Student: One proline, in the middle of a run of three, stands out at this site on ClpS, the ATP-dependent Clp protease adapter from Gammaproteobacteria.

The target is: MSNLELFRLSLEKEGEEQEGDLDVAVVPEKTRLAPPPMYQVLLLNDDFTPMDFVVEVLGKFFSMPEEKATQIMLMVHTQGKAVCGVYSKDVAETKAQQVNEYSRENDHPLLCKTEKAN

The starting minibinder, of 93 residues, is: SEFKRIAREMVDIVREFNDNPGLSEEERAALIARHDELIRQFVELRKSDPELRELMPEEAMRQFEEEPLELNPKTGKLHPSVAFEYAEWLLAQ

In silico complex, binder last:
Amino acid sequence: MSNLELFRLSLEKEGEEQEGDLDVAVVPEKTRLAPPPMYQVLLLNDDFTPMDFVVEVLGKFFSMPEEKATQIMLMVHTQGKAVCGVYSKDVAETKAQQVNEYSRENDHPLLCKTEKAN
Amino acid sequence: SEFKRIAREMVDIVREFNDNPGLSEEERAALIARHDELIRQFVELRKSDPELRELMPEEAMRQFEEEPLELNPKTGKLHPSVAFEYAEWLLAQ
Repeated sequence: MSNLELFRLSLEKEGEEQEGDLDVAVVPEKTRLAPPPMYQVLLLNDDFTPMDFVVEVLGKFFSMPEEKATQIMLMVHTQGKAVCGVYSKDVAETKAQQVNEYSRENDHPLLCKTEKAN
Repeated sequence: SEFKRIAREMVDIVREFNDNPGLSEEERAALIARHDELIRQFVELRKSDPELRELMPEEAMRQFEEEPLELNPKTGKLHPSVAFEYAEWLLAQ
């Protein structure tokens, strides 16, 4: 609340508000706020993380059925990286952090990162 | 509009889940199941609602359908999903 709003309220001592709709030409237009951004979660390939660990990670943190997790693991291996999912910023960052912490706890260098999808 | 009514209910479900730590596991599962049902209704509505199609591009709609609700393990509350953020955004339009 600004000081100007407080000042104007003090000037309106009497209950007669001259609210008159002086600018009736203003028709509210359909205003579109920017849509919420989406974030991709990516796994990056490395030469040391076992393939079965990558499949485990995809199942555990991305709820992938084993067949899909295997397909994504193969994409990471053959293409250097793969998108694991697309989420809100908060979810994407949380999933990346969880994967990285779990990987380090198991002595693997697997790297998971987020990128804005659009 | 009908899509705003659905969006409101989706937001309300997430808030009810998050604001009521005393809910039983069965009550929580029922809220999640209701949210999933609303997702299906929203998908169907988009097929016949040109305003909703304009507001929701195909990429967002695919994620809307596919993203499960996720618990934040540190808080036990549902994370804001893409669906939740889009529902809030639609209500602001």

How does the binder meet that proline?

Tutor: Every structure and binding outcome here is computed, and none is measured. That proline is target P36, which touches E85, Y86 and W89 in the binder's fifth helix. The binder loop before that helix lies along target Y87, S88, D90, V91 and K95.

Student: Binder H79, in that loop, rests against target V91. Does H79L favour binding or disfavour it?

Tutor: The prediction favours it strongly. Leucine keeps V91 and reaches target T94. The pose shifts, binder E67 gains a hydrogen bond to the target's S88 backbone, and binder P73 also meets T94. A nonpolar side chain probably suits the methyl groups of V91 and T94 better. This mutant becomes the parent.

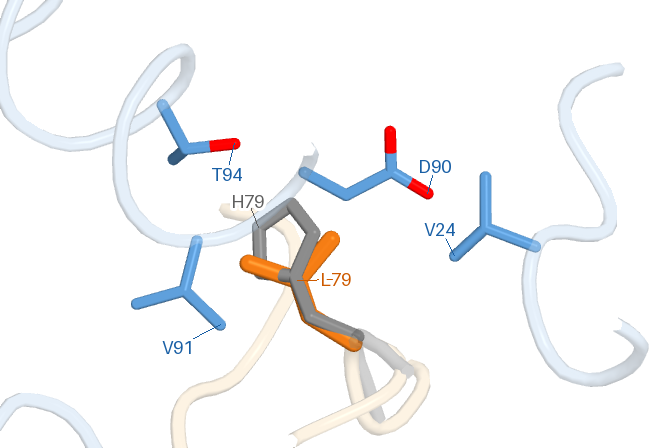
H79L, with the old side chain gray, the new one orange, and target V24, D90, V91 and T94 blue. Here and below, any dashes link polar atoms that lie close in one sampled model; the discussion ignores those that don't recur across predictions.

Student: Binder E70 touches target V91 and forms a salt bridge with target K95. What does E70R do to the strength of the complex?

Tutor: It weakens it greatly in the prediction, leaving no reliable pose from which to read contacts. Repulsion between arginine and K95 is a plausible cause.

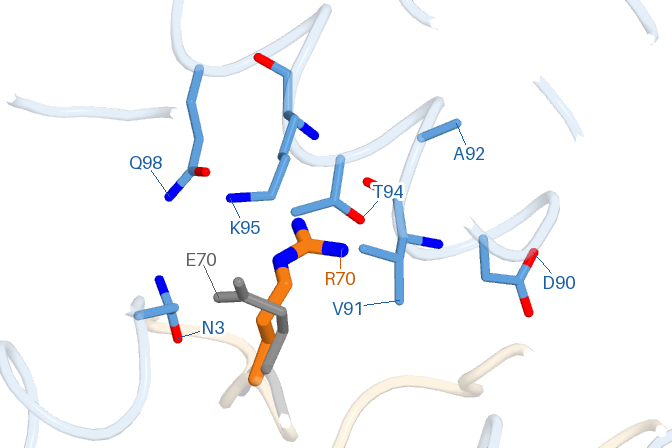
E70R laid onto the parent's pose, near target V91, T94 and K95.

Student: Binder loop residue L71 has no lasting target contact. Which direction does binding move with L71Q?

Tutor: Downward, as modelled. Glutamine makes no steady contact either, but the binder shifts. Leucine may help shape the loop.

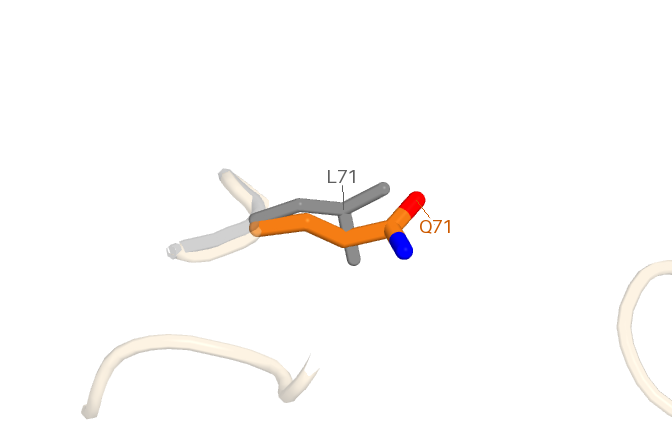
L71Q, with no target residue close enough to draw.

Student: R15, in the binder's first helix, also lacks a steady target partner. Does R15H favour binding?

Tutor: It seems neutral in the prediction. Histidine finds no partner, and the shifted pose loses binder E67's bond to the target's S88 backbone without evident cost. The parent keeps R15.

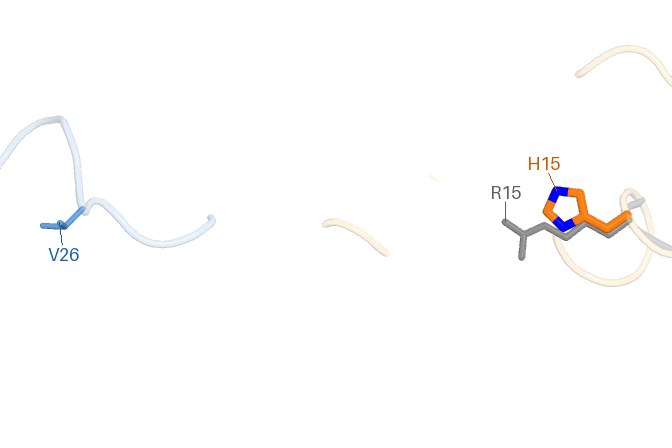
R15H, with target V26.

Student: Binder T75 sits in the loop without holding the target. What does T75R do to the complex?

Tutor: It is predicted to weaken it severely. Arginine gains no stable contact, while the pose moves, binder E67 loses its bond to target S88, and binder P73 leaves target T94. Perhaps the long, charged side chain disturbs the loop.

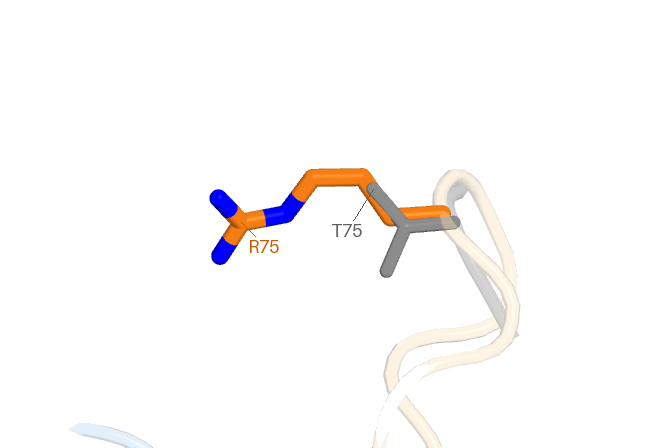
T75R, with no target residue within drawing range.

Student: Binder P73 leans on target T94. Which way does binding move with P73F?

Tutor: Predicted binding falls. Phenylalanine meets target Q98 instead, in an altered pose. Proline restricts the backbone, which may matter more here than a larger surface.

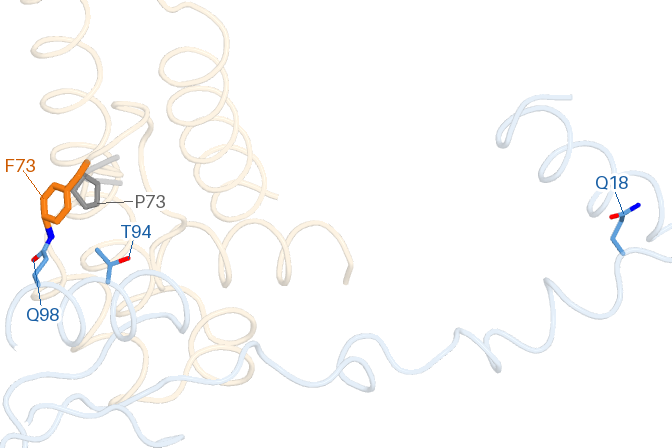
P73F, with target Q18, T94 and Q98.

Student: E59, in the binder's fourth helix, makes no regular target contact. Is E59G favourable or unfavourable?

Tutor: Neither, by the computation. Glycine makes none either. Binder Y86 picks up target M38 as the pose adjusts, but the edit is not kept.

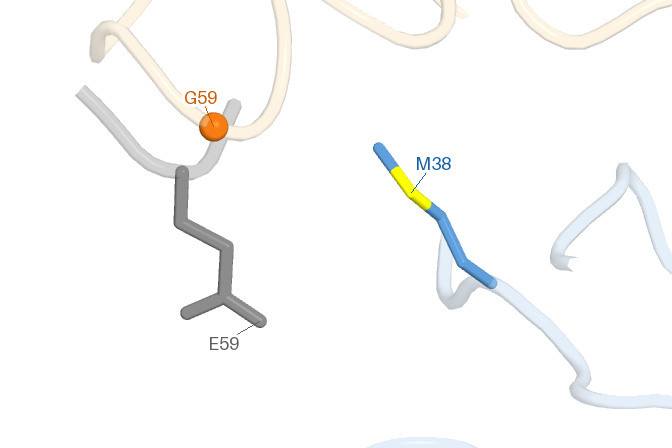
E59G, with target M38.

Student: Binder E88 lies in the fifth helix, yet has no steady target partner. What does E88F do to the complex's strength?

Tutor: It lowers the predicted strength. The ring finds no partner, the binder moves, and its E67 loses the bond to the target's S88 backbone. Since R15H loses that bond harmlessly, the contacts don't fully explain this.

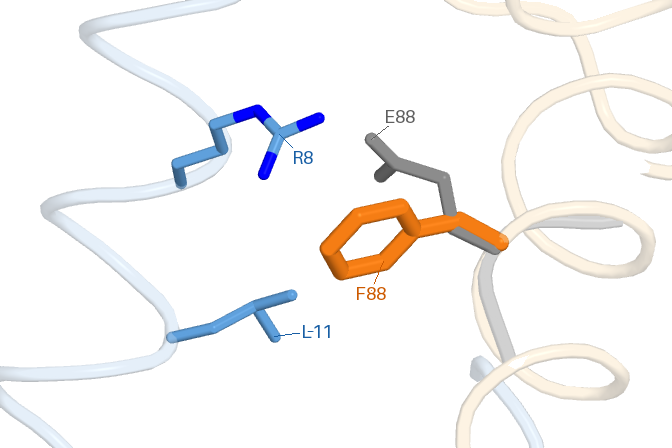
E88F, with target R8 and L11.

Student: I32, in the binder's second helix, is off the interface. Where does binding go with I32Y?

Tutor: Nowhere; the prediction stays about flat. The pose changes, but tyrosine also stays off the target, and the parent keeps isoleucine.

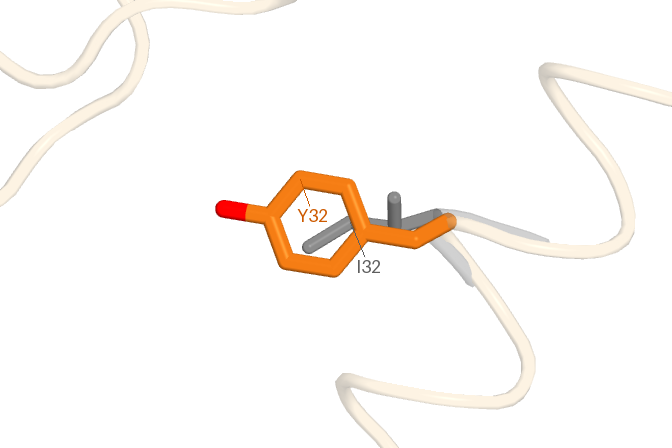
I32Y, with no target residue near enough to show.

Student: Back at binder L71, which holds nothing on the target, does the conservative L71I favour binding or disfavour it?

Tutor: The model disfavours it. Isoleucine adds no contact, and the shift costs binder E67 its bond to target S88, binder E70 its contact with target V91, and binder P73 its contact with target T94. With glutamine also worse, leucine's particular shape seems to support the loop.

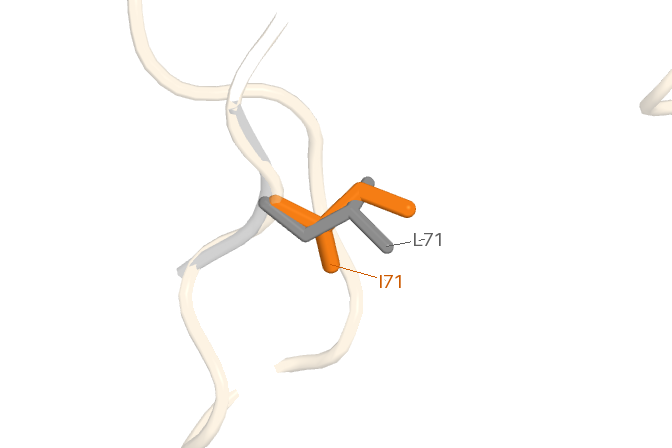
L71I, with no target residue in range.

Student: Binder E70 still touches target V91 and pairs with target K95. What does E70V do to the complex?

Tutor: Nothing notable is predicted, so E70 stays. Valine keeps V91 but gives up the salt bridge, and binder L79 reaches target D90 in the shifted pose. The bridge therefore looks dispensable, suggesting that arginine's trouble comes from its own charge or length.

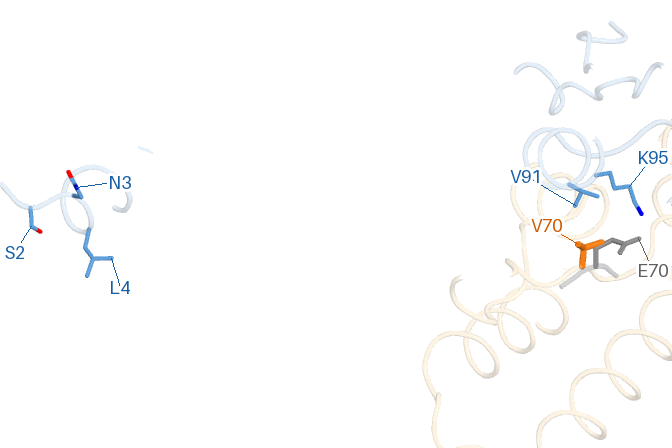
E70V, with target residues including V91 and K95.

Student: F84, in the binder's fifth helix, has no persistent target contact. Which direction does binding take with F84Y?

Tutor: It stays roughly level in the model. The pose moves, but the added hydroxyl finds no steady target partner. The parent is unchanged.

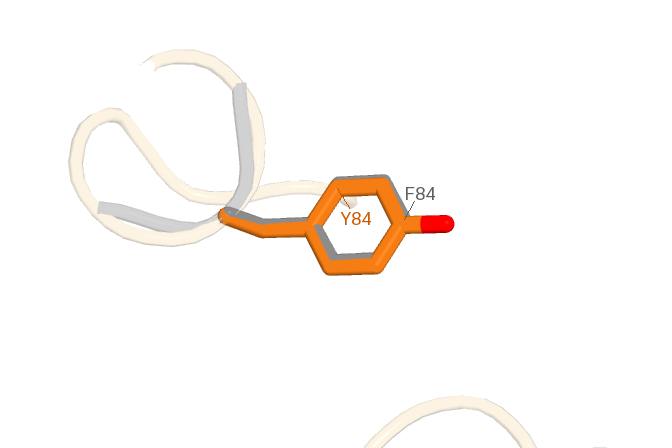
F84Y, with no target residue close enough to appear.

Student: Binder loop residue P80 touches target D90, and its backbone hydrogen-bonds to target S88. Does P80K favour binding or disfavour it?

Tutor: It favours it, according to the prediction. Lysine keeps both contacts and adds a backbone hydrogen bond to D90. As the binder resettles, its E67 gains another hydrogen bond to S88 and touches target V91, while its K74 forms a salt bridge with target E101. Binder Q63, E70 and V82 let go of target V86, V91 and Y87, respectively. Unlike proline, lysine has a backbone NH to donate, which may explain the gain; its charge might also suit D90. H79L/P80K becomes the parent.

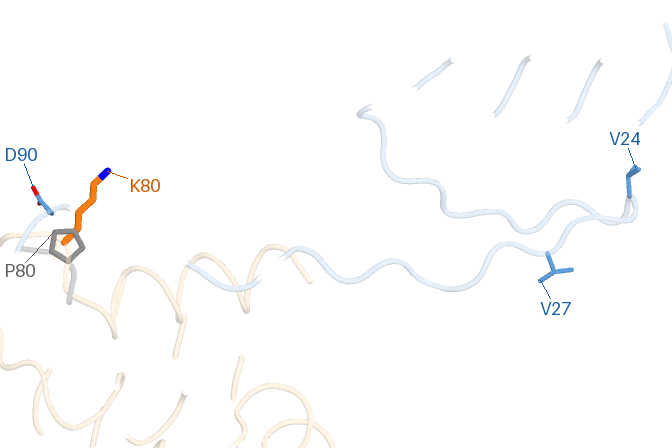
P80K, with target V24, V27 and D90.

Student: In this parent, binder P73 lies against target Q98. What does P73A do to the complex's strength?

Tutor: It weakens it, as computed. Alanine has no steady contact, although binder V82 regains target Y87 as the pose shifts. Both larger and smaller replacements fare worse, which points toward a role for proline's ring.

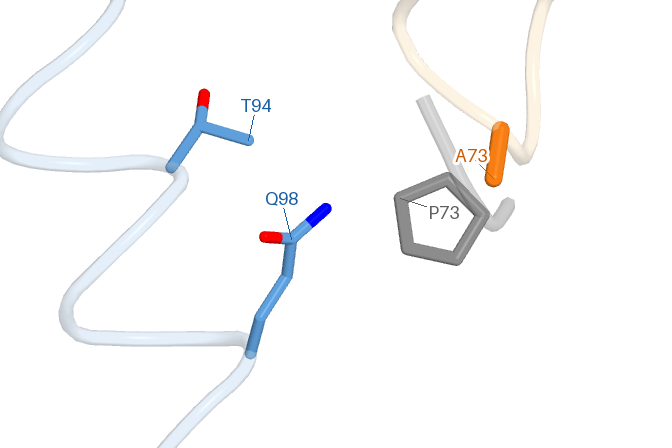
P73A, with target T94 and Q98.

Student: Binder Y86 sits against target P36. Which way does binding move with Y86W?

Tutor: Predicted binding holds about steady. Tryptophan covers target P35 as well as P36 in a shifted pose. Either aromatic ring seems adequate, and the parent keeps tyrosine.

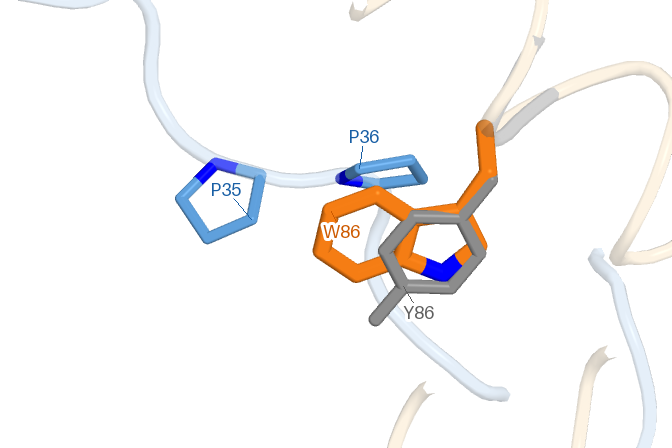
Y86W, with target P35 and P36.

Student: E25, in the binder's second helix, has no steady target contact. Does E25D favour binding or disfavour it?

Tutor: Neither, the prediction suggests. The pose shifts, but aspartate retains the charge and remains off the interface. The edit is not carried forward.

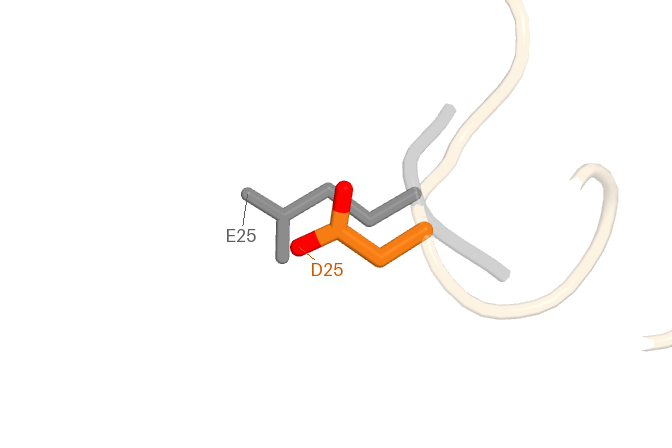
E25D, with no target residue near enough to draw.

Student: Which design comes out best overall?

Tutor: H79L/P80K, predicted to bind far better than the start, with a confidently modelled interface.

Its sequence is: SEFKRIAREMVDIVREFNDNPGLSEEERAALIARHDELIRQFVELRKSDPELRELMPEEAMRQFEEEPLELNPKTGKLLKSVAFEYAEWLLAQ

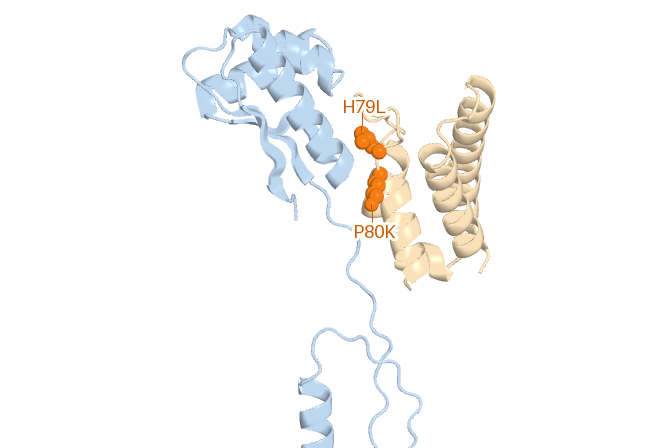
The final complex, with the target pale blue, the binder pale orange, and the H79L/P80K side chains as orange spheres.

Student: So what does this target want from a binder?

Tutor: The predictions favour leucine at binder position 79, against target V91 and T94, and lysine at 80, whose backbone bonds to target S88 and D90. They accept tyrosine or tryptophan at binder 86, beside target P36. Binder W89 covers target L33 through P36, binder E67 bonds to target S88, binder K74 pairs with target E101, and binder Q63 and V82 meet target M38, though no edit tests these.

In the binder's loop, the predictions favour keeping L71, P73 and T75, even though only the proline steadily touches the target. They allow glutamate or valine at binder 70, but disfavour arginine at 70 or 75 and phenylalanine at 88.